Substitutions in a minibinder against L-rhamnose mutarotase

The target is L-rhamnose mutarotase from Pseudomonadota.

Target sequence: MPRRYYALDLRDDDAAIAEYERLHQPGNVWPEIAATIHASGIEEMEIFRTGNRLVMVVQVPDDYDVPIKRQVDDPMTHAWEALMDRYQQRLPWAETGQKWVPMARIFSLAETLSAGLSGKKT

Starting binder sequence: NNELLSEEDNEREKELLKAMEERLEVILERAKENGADGDFIDKVEEVLKKIREFMKEMEEKGFQLNEDDAEYIDELTELFFDVNAEYRKQ

Computed backbone of the complex, before any changes:
Amino acid sequence: MPRRYYALDLRDDDAAIAEYERLHQPGNVWPEIAATIHASGIEEMEIFRTGNRLVMVVQVPDDYDVPIKRQVDDPMTHAWEALMDRYQQRLPWAETGQKWVPMARIFSLAETLSAGLSGKKT
Amino acid sequence: NNELLSEEDNEREKELLKAMEERLEVILERAKENGADGDFIDKVEEVLKKIREFMKEMEEKGFQLNEDDAEYIDELTELFFDVNAEYRKQ
Repeated sequence: MPRRYYALDLRDDDAAIAEYERLHQPGNVWPEIAATIHASGIEEMEIFRTGNRLVMVVQVPDDYDVPIKRQVDDPMTHAWEALMDRYQQRLPWAETGQKWVPMARIFSLAETLSAGLSGKKT
Repeated sequence: NNELLSEEDNEREKELLKAMEERLEVILERAKENGADGDFIDKVEEVLKKIREFMKEMEEKGFQLNEDDAEYIDELTELFFDVNAEYRKQ
């Protein structure tokens, strides 16, 4: 199951960070948003925080070929995204209209080990 | 609490209010079509009215918010959440 990784910041403000985390707890996150994510074919979505930096990890099916942030043009999604904008801070290198910025993999142990398969043998 | 919000924050809150209004309009239309409970319809209409009146007031003031306004928007957002939770039960 391939995973895709994205980065975003929160405003560097303790109250904003706390409220963002509260809104993503079970029972506080709007169920319609979770349902929309699931209906788009996403198998799992997790958000991790350190300081004001977020990393979102998205698990998709092997044959998933659509962009993760496929827009759902409905008012509930618009309202949630507008609420999230209160707490979020765009990364300086984000493109216009981009919130979550894709992360490139820069190292893979498995690829490194495979590249070494032609090493010397006795 | 008289500290003014930034222009960027004013625009964010304005977009939040507009998005909540749009969603409530959809809920109201569908609830009436589906014969939802009259008390629920009244609740949706009341919250929608509060949002519209607040936005009109803020437009008259150039949409410059202070911290008390932000707290009121928090209250509107909680009412919005409650409406959506109740709508899921209809």

All structures and binding effects here are predicted by computation, not measured in a laboratory.

Round 1. What does p.Glu13Arg + p.Leu16Trp do in the binder's first helix?

Result: The pair is predicted to be highly damaging, leaving no reliable binding pose. Glu13 originally forms a salt bridge with target Arg86, and Leu16 rests on target Ala82 and Leu83. Charge repulsion, excess bulk or both could be responsible.

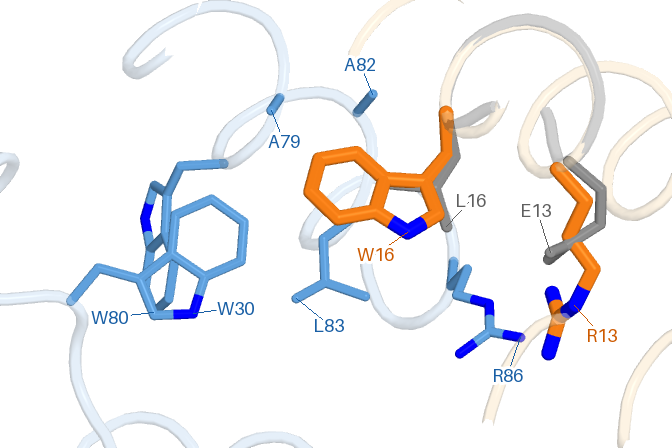
p.Leu16Trp + p.Glu13Arg overlaid on the earlier pose near target Ala82, Leu83 and Arg86, with old side chains gray, new ones orange and target residues blue. The close-ups each come from a single predicted structure, whose polar contacts are dashed; the text goes by what most predictions agree on, which may be fewer bonds.

Round 2. How does p.Arg12Leu + p.Ile73Pro fare?

Result: It scores far below the starting design, and the model cannot place it with confidence. Binder Arg12 lies against target Asp85, near the like-charged Arg11, while binder Ile73 only grazes target Arg86. Proline may disrupt the third helix, though its effect is not isolated.

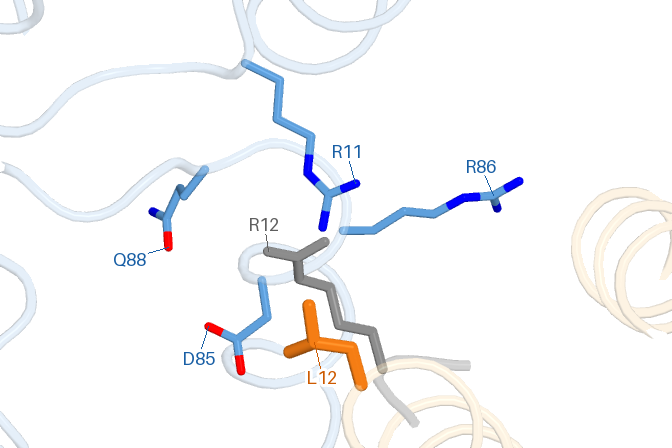
p.Arg12Leu beside target Arg11, Asp85 and Arg86.

Round 3. What follows from p.Glu13Gln + p.Glu15Arg?

Result: The variant is far less likely to bind, by the model, and has no dependable pose. Binder Glu15 hardly reaches target Ala82, so neutralizing Glu13, the partner of target Arg86, is the likelier cause.

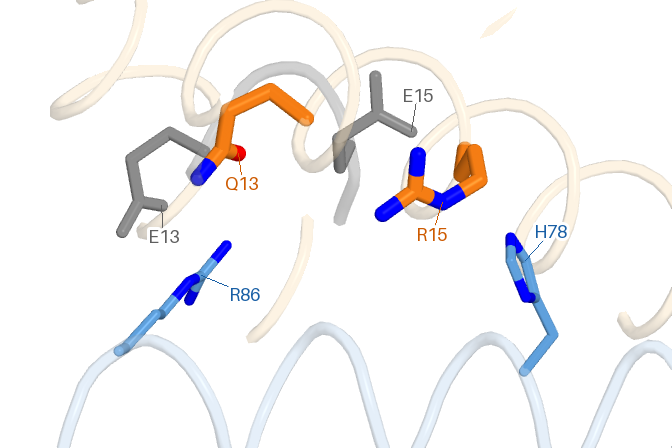
p.Glu15Arg + p.Glu13Gln with target His78 and Arg86.

Round 4. What about p.Asp9Glu + p.Arg12His?

Result: The pair is predicted to be tolerated, without gain, and the starting design stays. Binder position 9 loses its salt bridge to target Arg11, while His12 keeps contact with target Asp85 and removes a positive charge near Arg11. These effects may cancel.

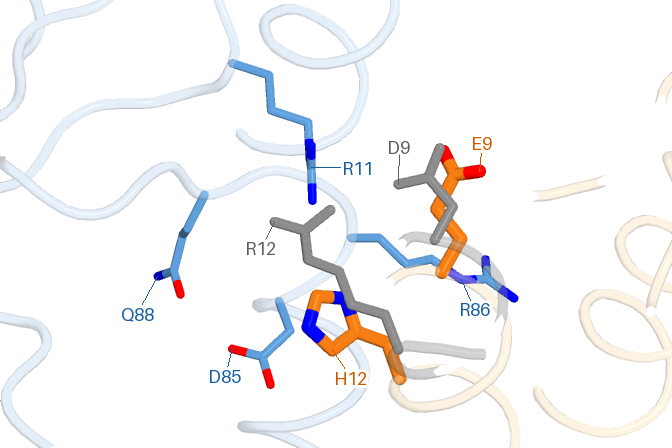
p.Arg12His + p.Asp9Glu near target Arg11 and Asp85.

Round 5. How does p.Arg23Phe + p.Ala70Asn + p.Glu78Asp compare?

Result: It comes out far ahead in the prediction and becomes the working design. In the first helix, Phe23 trades arginine's salt bridge with target Glu32 for packing against target Trp30, Met76 and Ala79. Binder Val26 also gains contact with target Pro75, although binder Phe81 leaves Trp30. Asn70, like the alanine before it, only brushes target Arg86, and Asp78 loses the salt bridge to target Arg22. Covering a nonpolar patch with a ring plausibly drives the gain, but no substitution is tested alone.

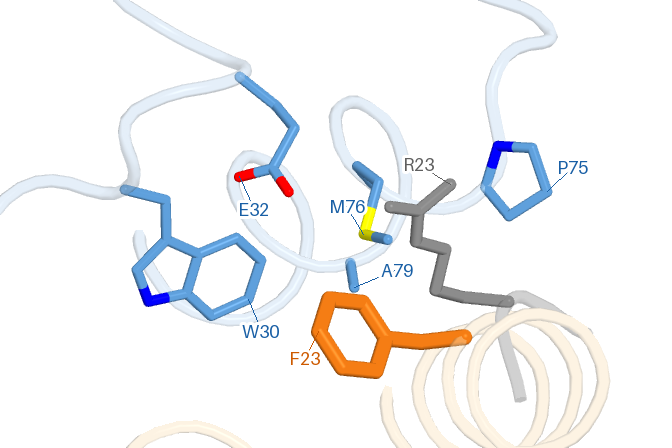
p.Arg23Phe among target Trp30, Glu32, Met76 and Ala79.

Round 6. What is the effect of p.Phe23Tyr + p.Asp74Gln?

Result: The variant underperforms the working design in silico. Tyr23 sits on target Pro75 and Met76, losing Trp30 and Ala79. In the third helix, Gln74 reduces a salt bridge with target Arg86 to a hydrogen bond. Either loss could matter.

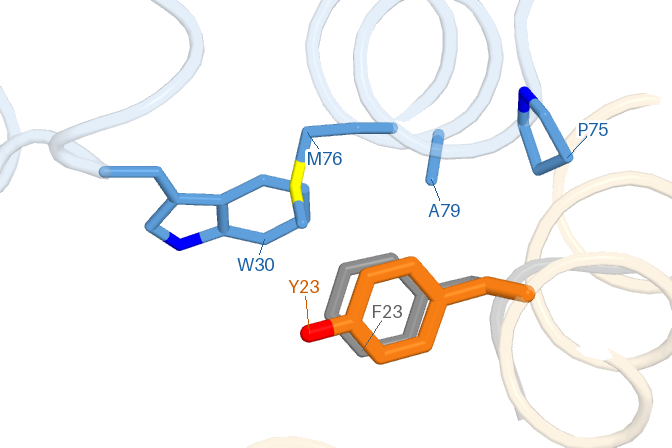
p.Phe23Tyr with target Trp30, Pro75, Met76 and Ala79.

Round 7. And p.Glu15Gln + p.Phe23Tyr + p.Arg88Lys?

Result: This set is predicted to be damaging. Gln15 remains peripheral, and Tyr23 this time keeps phenylalanine's contacts. Binder Lys88 retains target Pro31 but exchanges Trp30 for a hydrogen bond to the target's Gly27 backbone. Both Tyr23 variants fall behind, suggesting that a hydroxyl suits this nonpolar patch poorly.

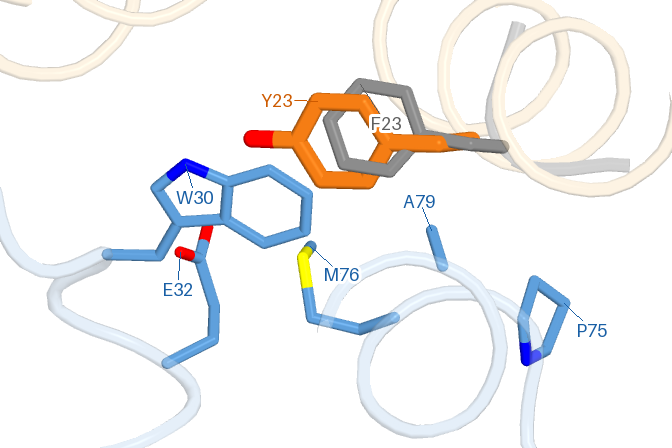
p.Phe23Tyr near target Trp30, Met76 and Ala79.

Round 8. Where does p.Arg12Glu + p.Asp74Trp land?

Result: It scores below the working design. Binder Glu12 loses contact with target Asp85, which may repel it. Trp74 lies against target Arg86 and Tyr87, but this packing probably cannot replace aspartate's salt bridge to Arg86.

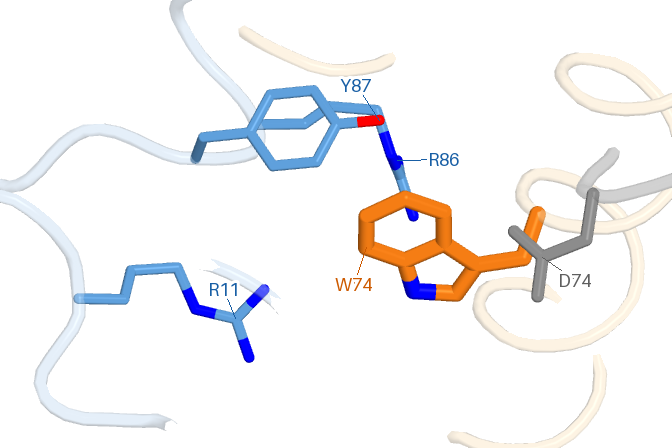
p.Asp74Trp beside target Arg86 and Tyr87.

Round 9. What does p.Asn66Thr + p.Glu75Lys + p.Thr77Ile do?

Result: The prediction is about level, and the working design stays. Binder positions 66, in a loop, and 75 make no lasting target contact before or after. Ile77 leans on target Arg86, which threonine only skims, without evident benefit.

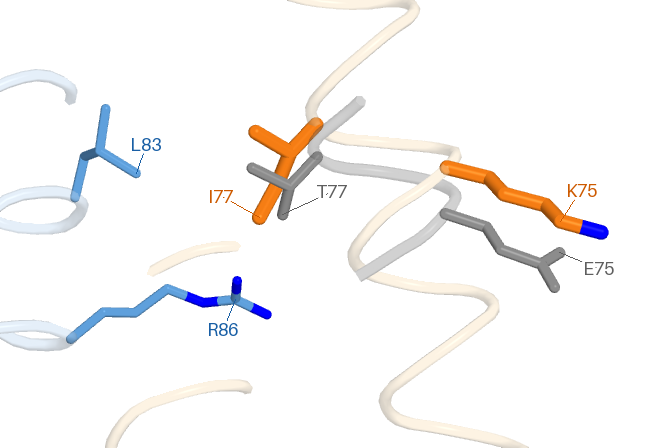
p.Thr77Ile + p.Glu75Lys with target Leu83 and Arg86.

Round 10. How does p.Arg12Ile + p.Leu16Phe perform?

Result: It outperforms the working design in silico and replaces it. Ile12 packs against target Asp85 and Arg86 without placing a positive charge near target Arg11. Phe16 covers target Ala82, Leu83 and Arg86, as leucine does, with a broader surface. Binder Asp9 regains its salt bridge to Arg11, and binder Glu13 settles against Arg86. Less repulsion and fuller packing may both contribute.

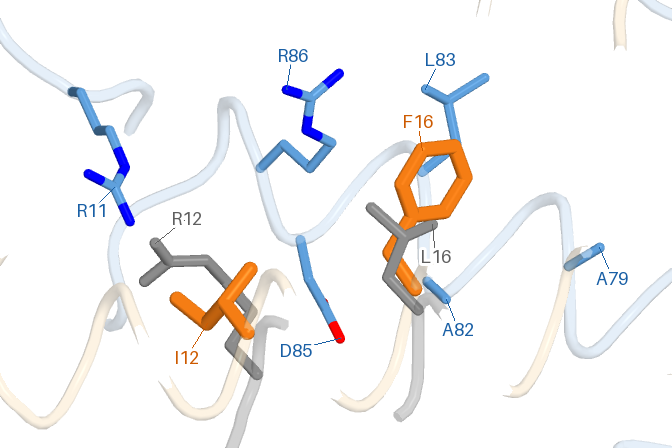
p.Leu16Phe + p.Arg12Ile along target Ala82, Leu83, Asp85 and Arg86.

Round 11. What comes of p.Arg30Lys + p.Gln64Asn?

Result: Both are predicted to be tolerated together, but bring no gain and are not kept. These conservative substitutions, in the binder's first helix and a loop, have no persistent target contact before or after.

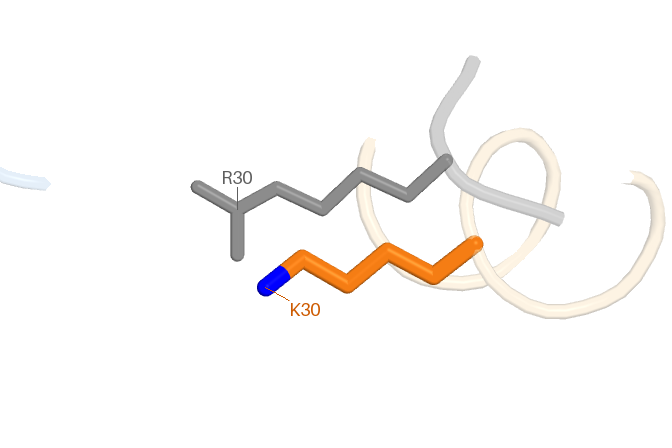
p.Arg30Lys, with no target residue close enough to draw.

Round 12. How does p.Glu22Phe + p.Thr77Ile + p.Phe81Val fare?

Result: It falls far behind in the prediction, with no trustworthy pose. In the working design, Glu22 touches target Pro75 and hydrogen-bonds to target His78, Thr77 is marginal, and Phe81 packs against target Leu23, Trp30 and Leu83. Phe22 cannot make that bond, and valine is probably too small to replace the ring at 81.

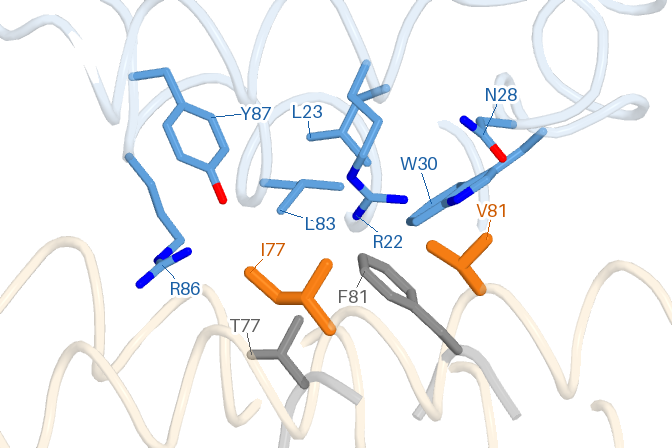
p.Phe81Val + p.Thr77Ile near target Leu23, Trp30, Leu83 and Arg86.

Round 13. What about p.Glu22Phe + p.Thr77Ile on their own?

Result: The pair scores far below the working design. Phe22 keeps target Pro75 but loses the bond to His78, and neighboring binder Phe23 slips off target Ala79. Ile77 again rests on target Arg86. Its tolerance in round 9 points suspicion at Phe22.

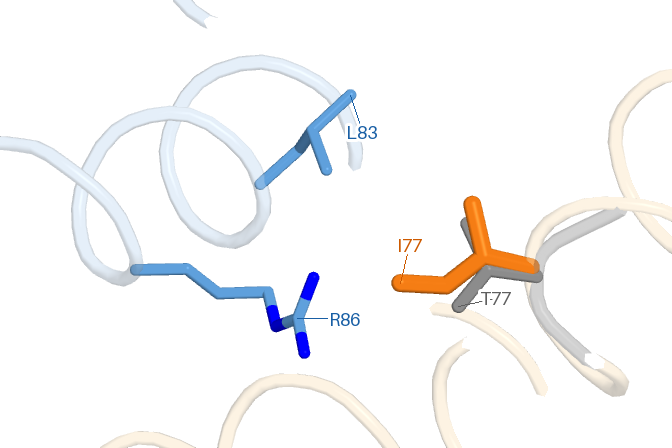
p.Thr77Ile beside target Leu83 and Arg86.

Round 14. What does p.Glu22Phe + p.Arg30Lys + p.Phe54Lys give?

Result: The set is predicted to be severely damaging. Phe22 again touches target Pro75 without bonding to His78. Binder positions 30 and 54 stay clear of the target, although lysine at 54 could destabilize the binder's second helix.

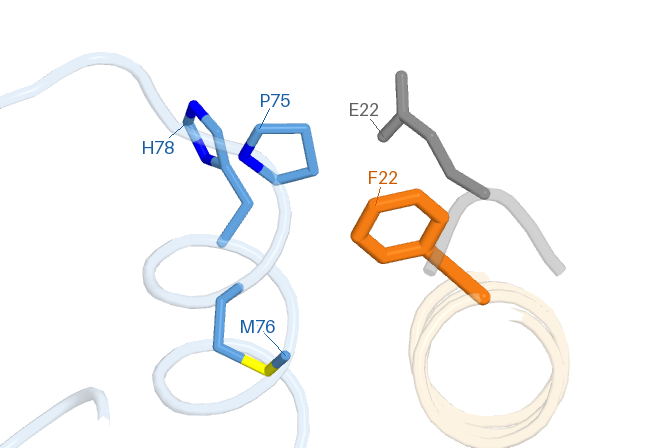
p.Glu22Phe near target Pro75 and His78.

Round 15. How does p.Val26Tyr + p.Phe80Met compare?

Result: The variant is more likely to bind, by the model, and becomes the working design. Tyr26 takes over valine's contact with target Pro75, and Met80 takes over phenylalanine's with target Trp30. Binder Phe23 now reaches Pro75, while binder Arg88 leaves Trp30. The contacts change little, but a ring against proline and a flexible chain against tryptophan may fit more closely.

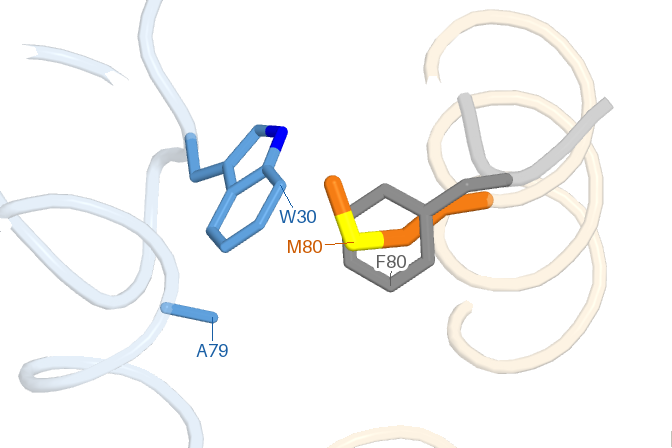
p.Phe80Met beside target Trp30 and Ala79.

Round 16. What does p.Glu22Phe + p.Thr77Ile do in this background?

Result: It underperforms in silico. Phe22 exchanges the hydrogen bond to target His78 for contact with Pro75, and Ile77 packs against target Leu83 and Arg86. Binder Ala19 loses target Ala79 and binder Phe23 loses Pro75, suggesting a disturbed fit along the first helix.

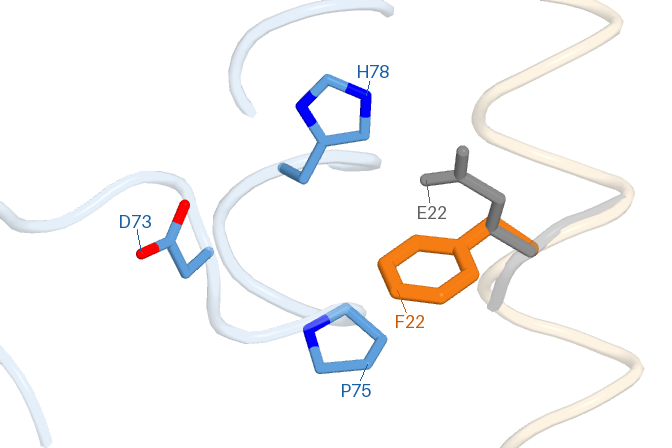
p.Glu22Phe with target Asp73, Pro75 and His78.

Round 17. What follows from p.Asp9Leu + p.Ala19Leu + p.Glu22Tyr?

Result: It comes out far behind, and the model finds no convincing pose. The substitutions remove the acids that pair with target Arg11 and His78. They also enlarge binder Ala19, which sits against target His78 and Ala79 and may have little room. Their effects cannot be separated.

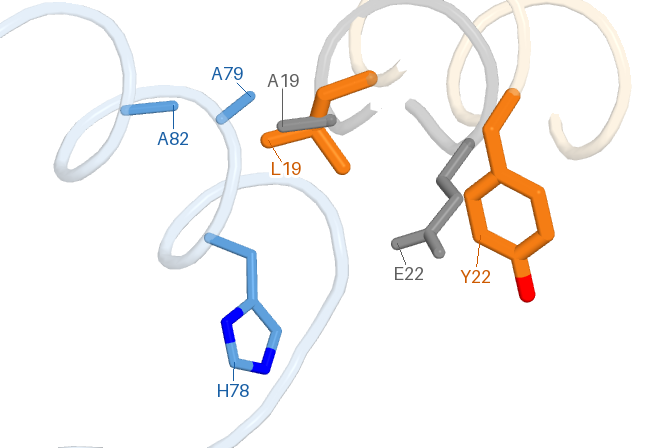
p.Ala19Leu + p.Glu22Tyr near target His78, Ala79 and Ala82.

Round 18. How does p.Asp9Asn + p.Arg88Tyr perform?

Result: The variant is far less likely to bind, by the model. Asn9 loses the salt bridge to target Arg11. Tyr88 still packs against target Pro31 and Glu32, but a backbone hydrogen bond replaces its salt bridge to Glu32. Binder Phe23 also loses target Pro75. Giving up both charge pairs plausibly explains the drop.

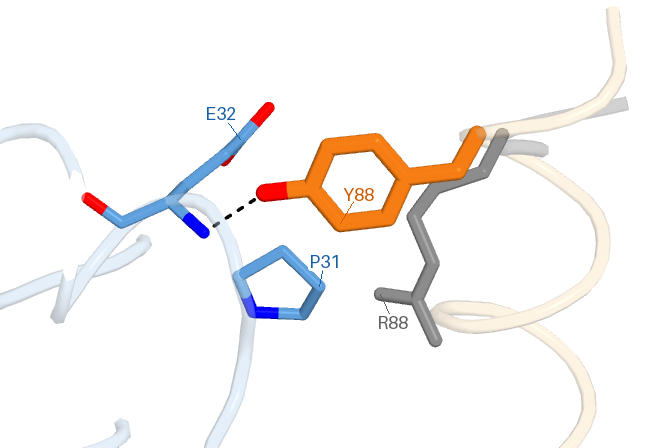
p.Arg88Tyr against target Pro31 and Glu32.

The best design carries the substitutions from rounds 5, 10 and 15. It scores far above the start, with a confidently predicted interface.

Final binder sequence: NNELLSEEDNEIEKEFLKAMEEFLEYILERAKENGADGDFIDKVEEVLKKIREFMKEMEEKGFQLNEDDNEYIDELTDLMFDVNAEYRKQ

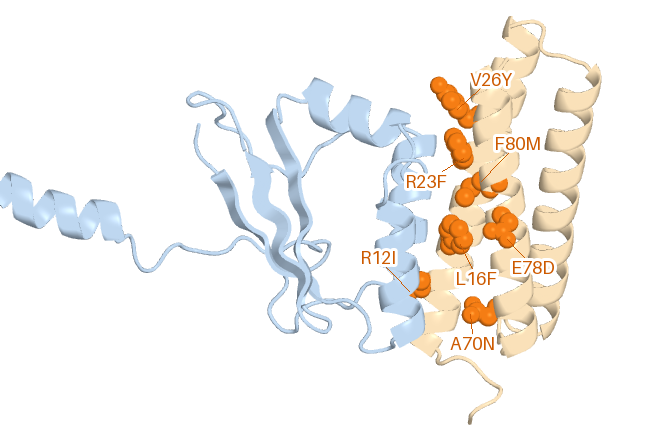
The final complex, with the target pale blue, the binder pale orange and side chains that differ from the start as orange spheres.

The predictions favor a binder that covers this target's nonpolar surface from its first and third helices. Binder Phe23 spans target Trp30, Pro75, Met76 and Ala79, with Tyr26 on Pro75 and Met80 on Trp30. Binder Phe81 covers target Leu23, Trp30 and Leu83, while Ile12 and Phe16 lie along the target helix from Ala82 to Arg86. Position 19 appears best kept small.

Around this core, the predictions favor complementary polar groups: binder Glu13 and Asp74 for target Arg86, Glu22 for target His78, Arg88 for target Glu32 and, less certainly, Asp9 for target Arg11. They argue against aromatic rings at binder position 22, tyrosine at 23, removing the acids at 13 and 74, and proline within a helix. Because the substitutions come in groups, each preference is an inference.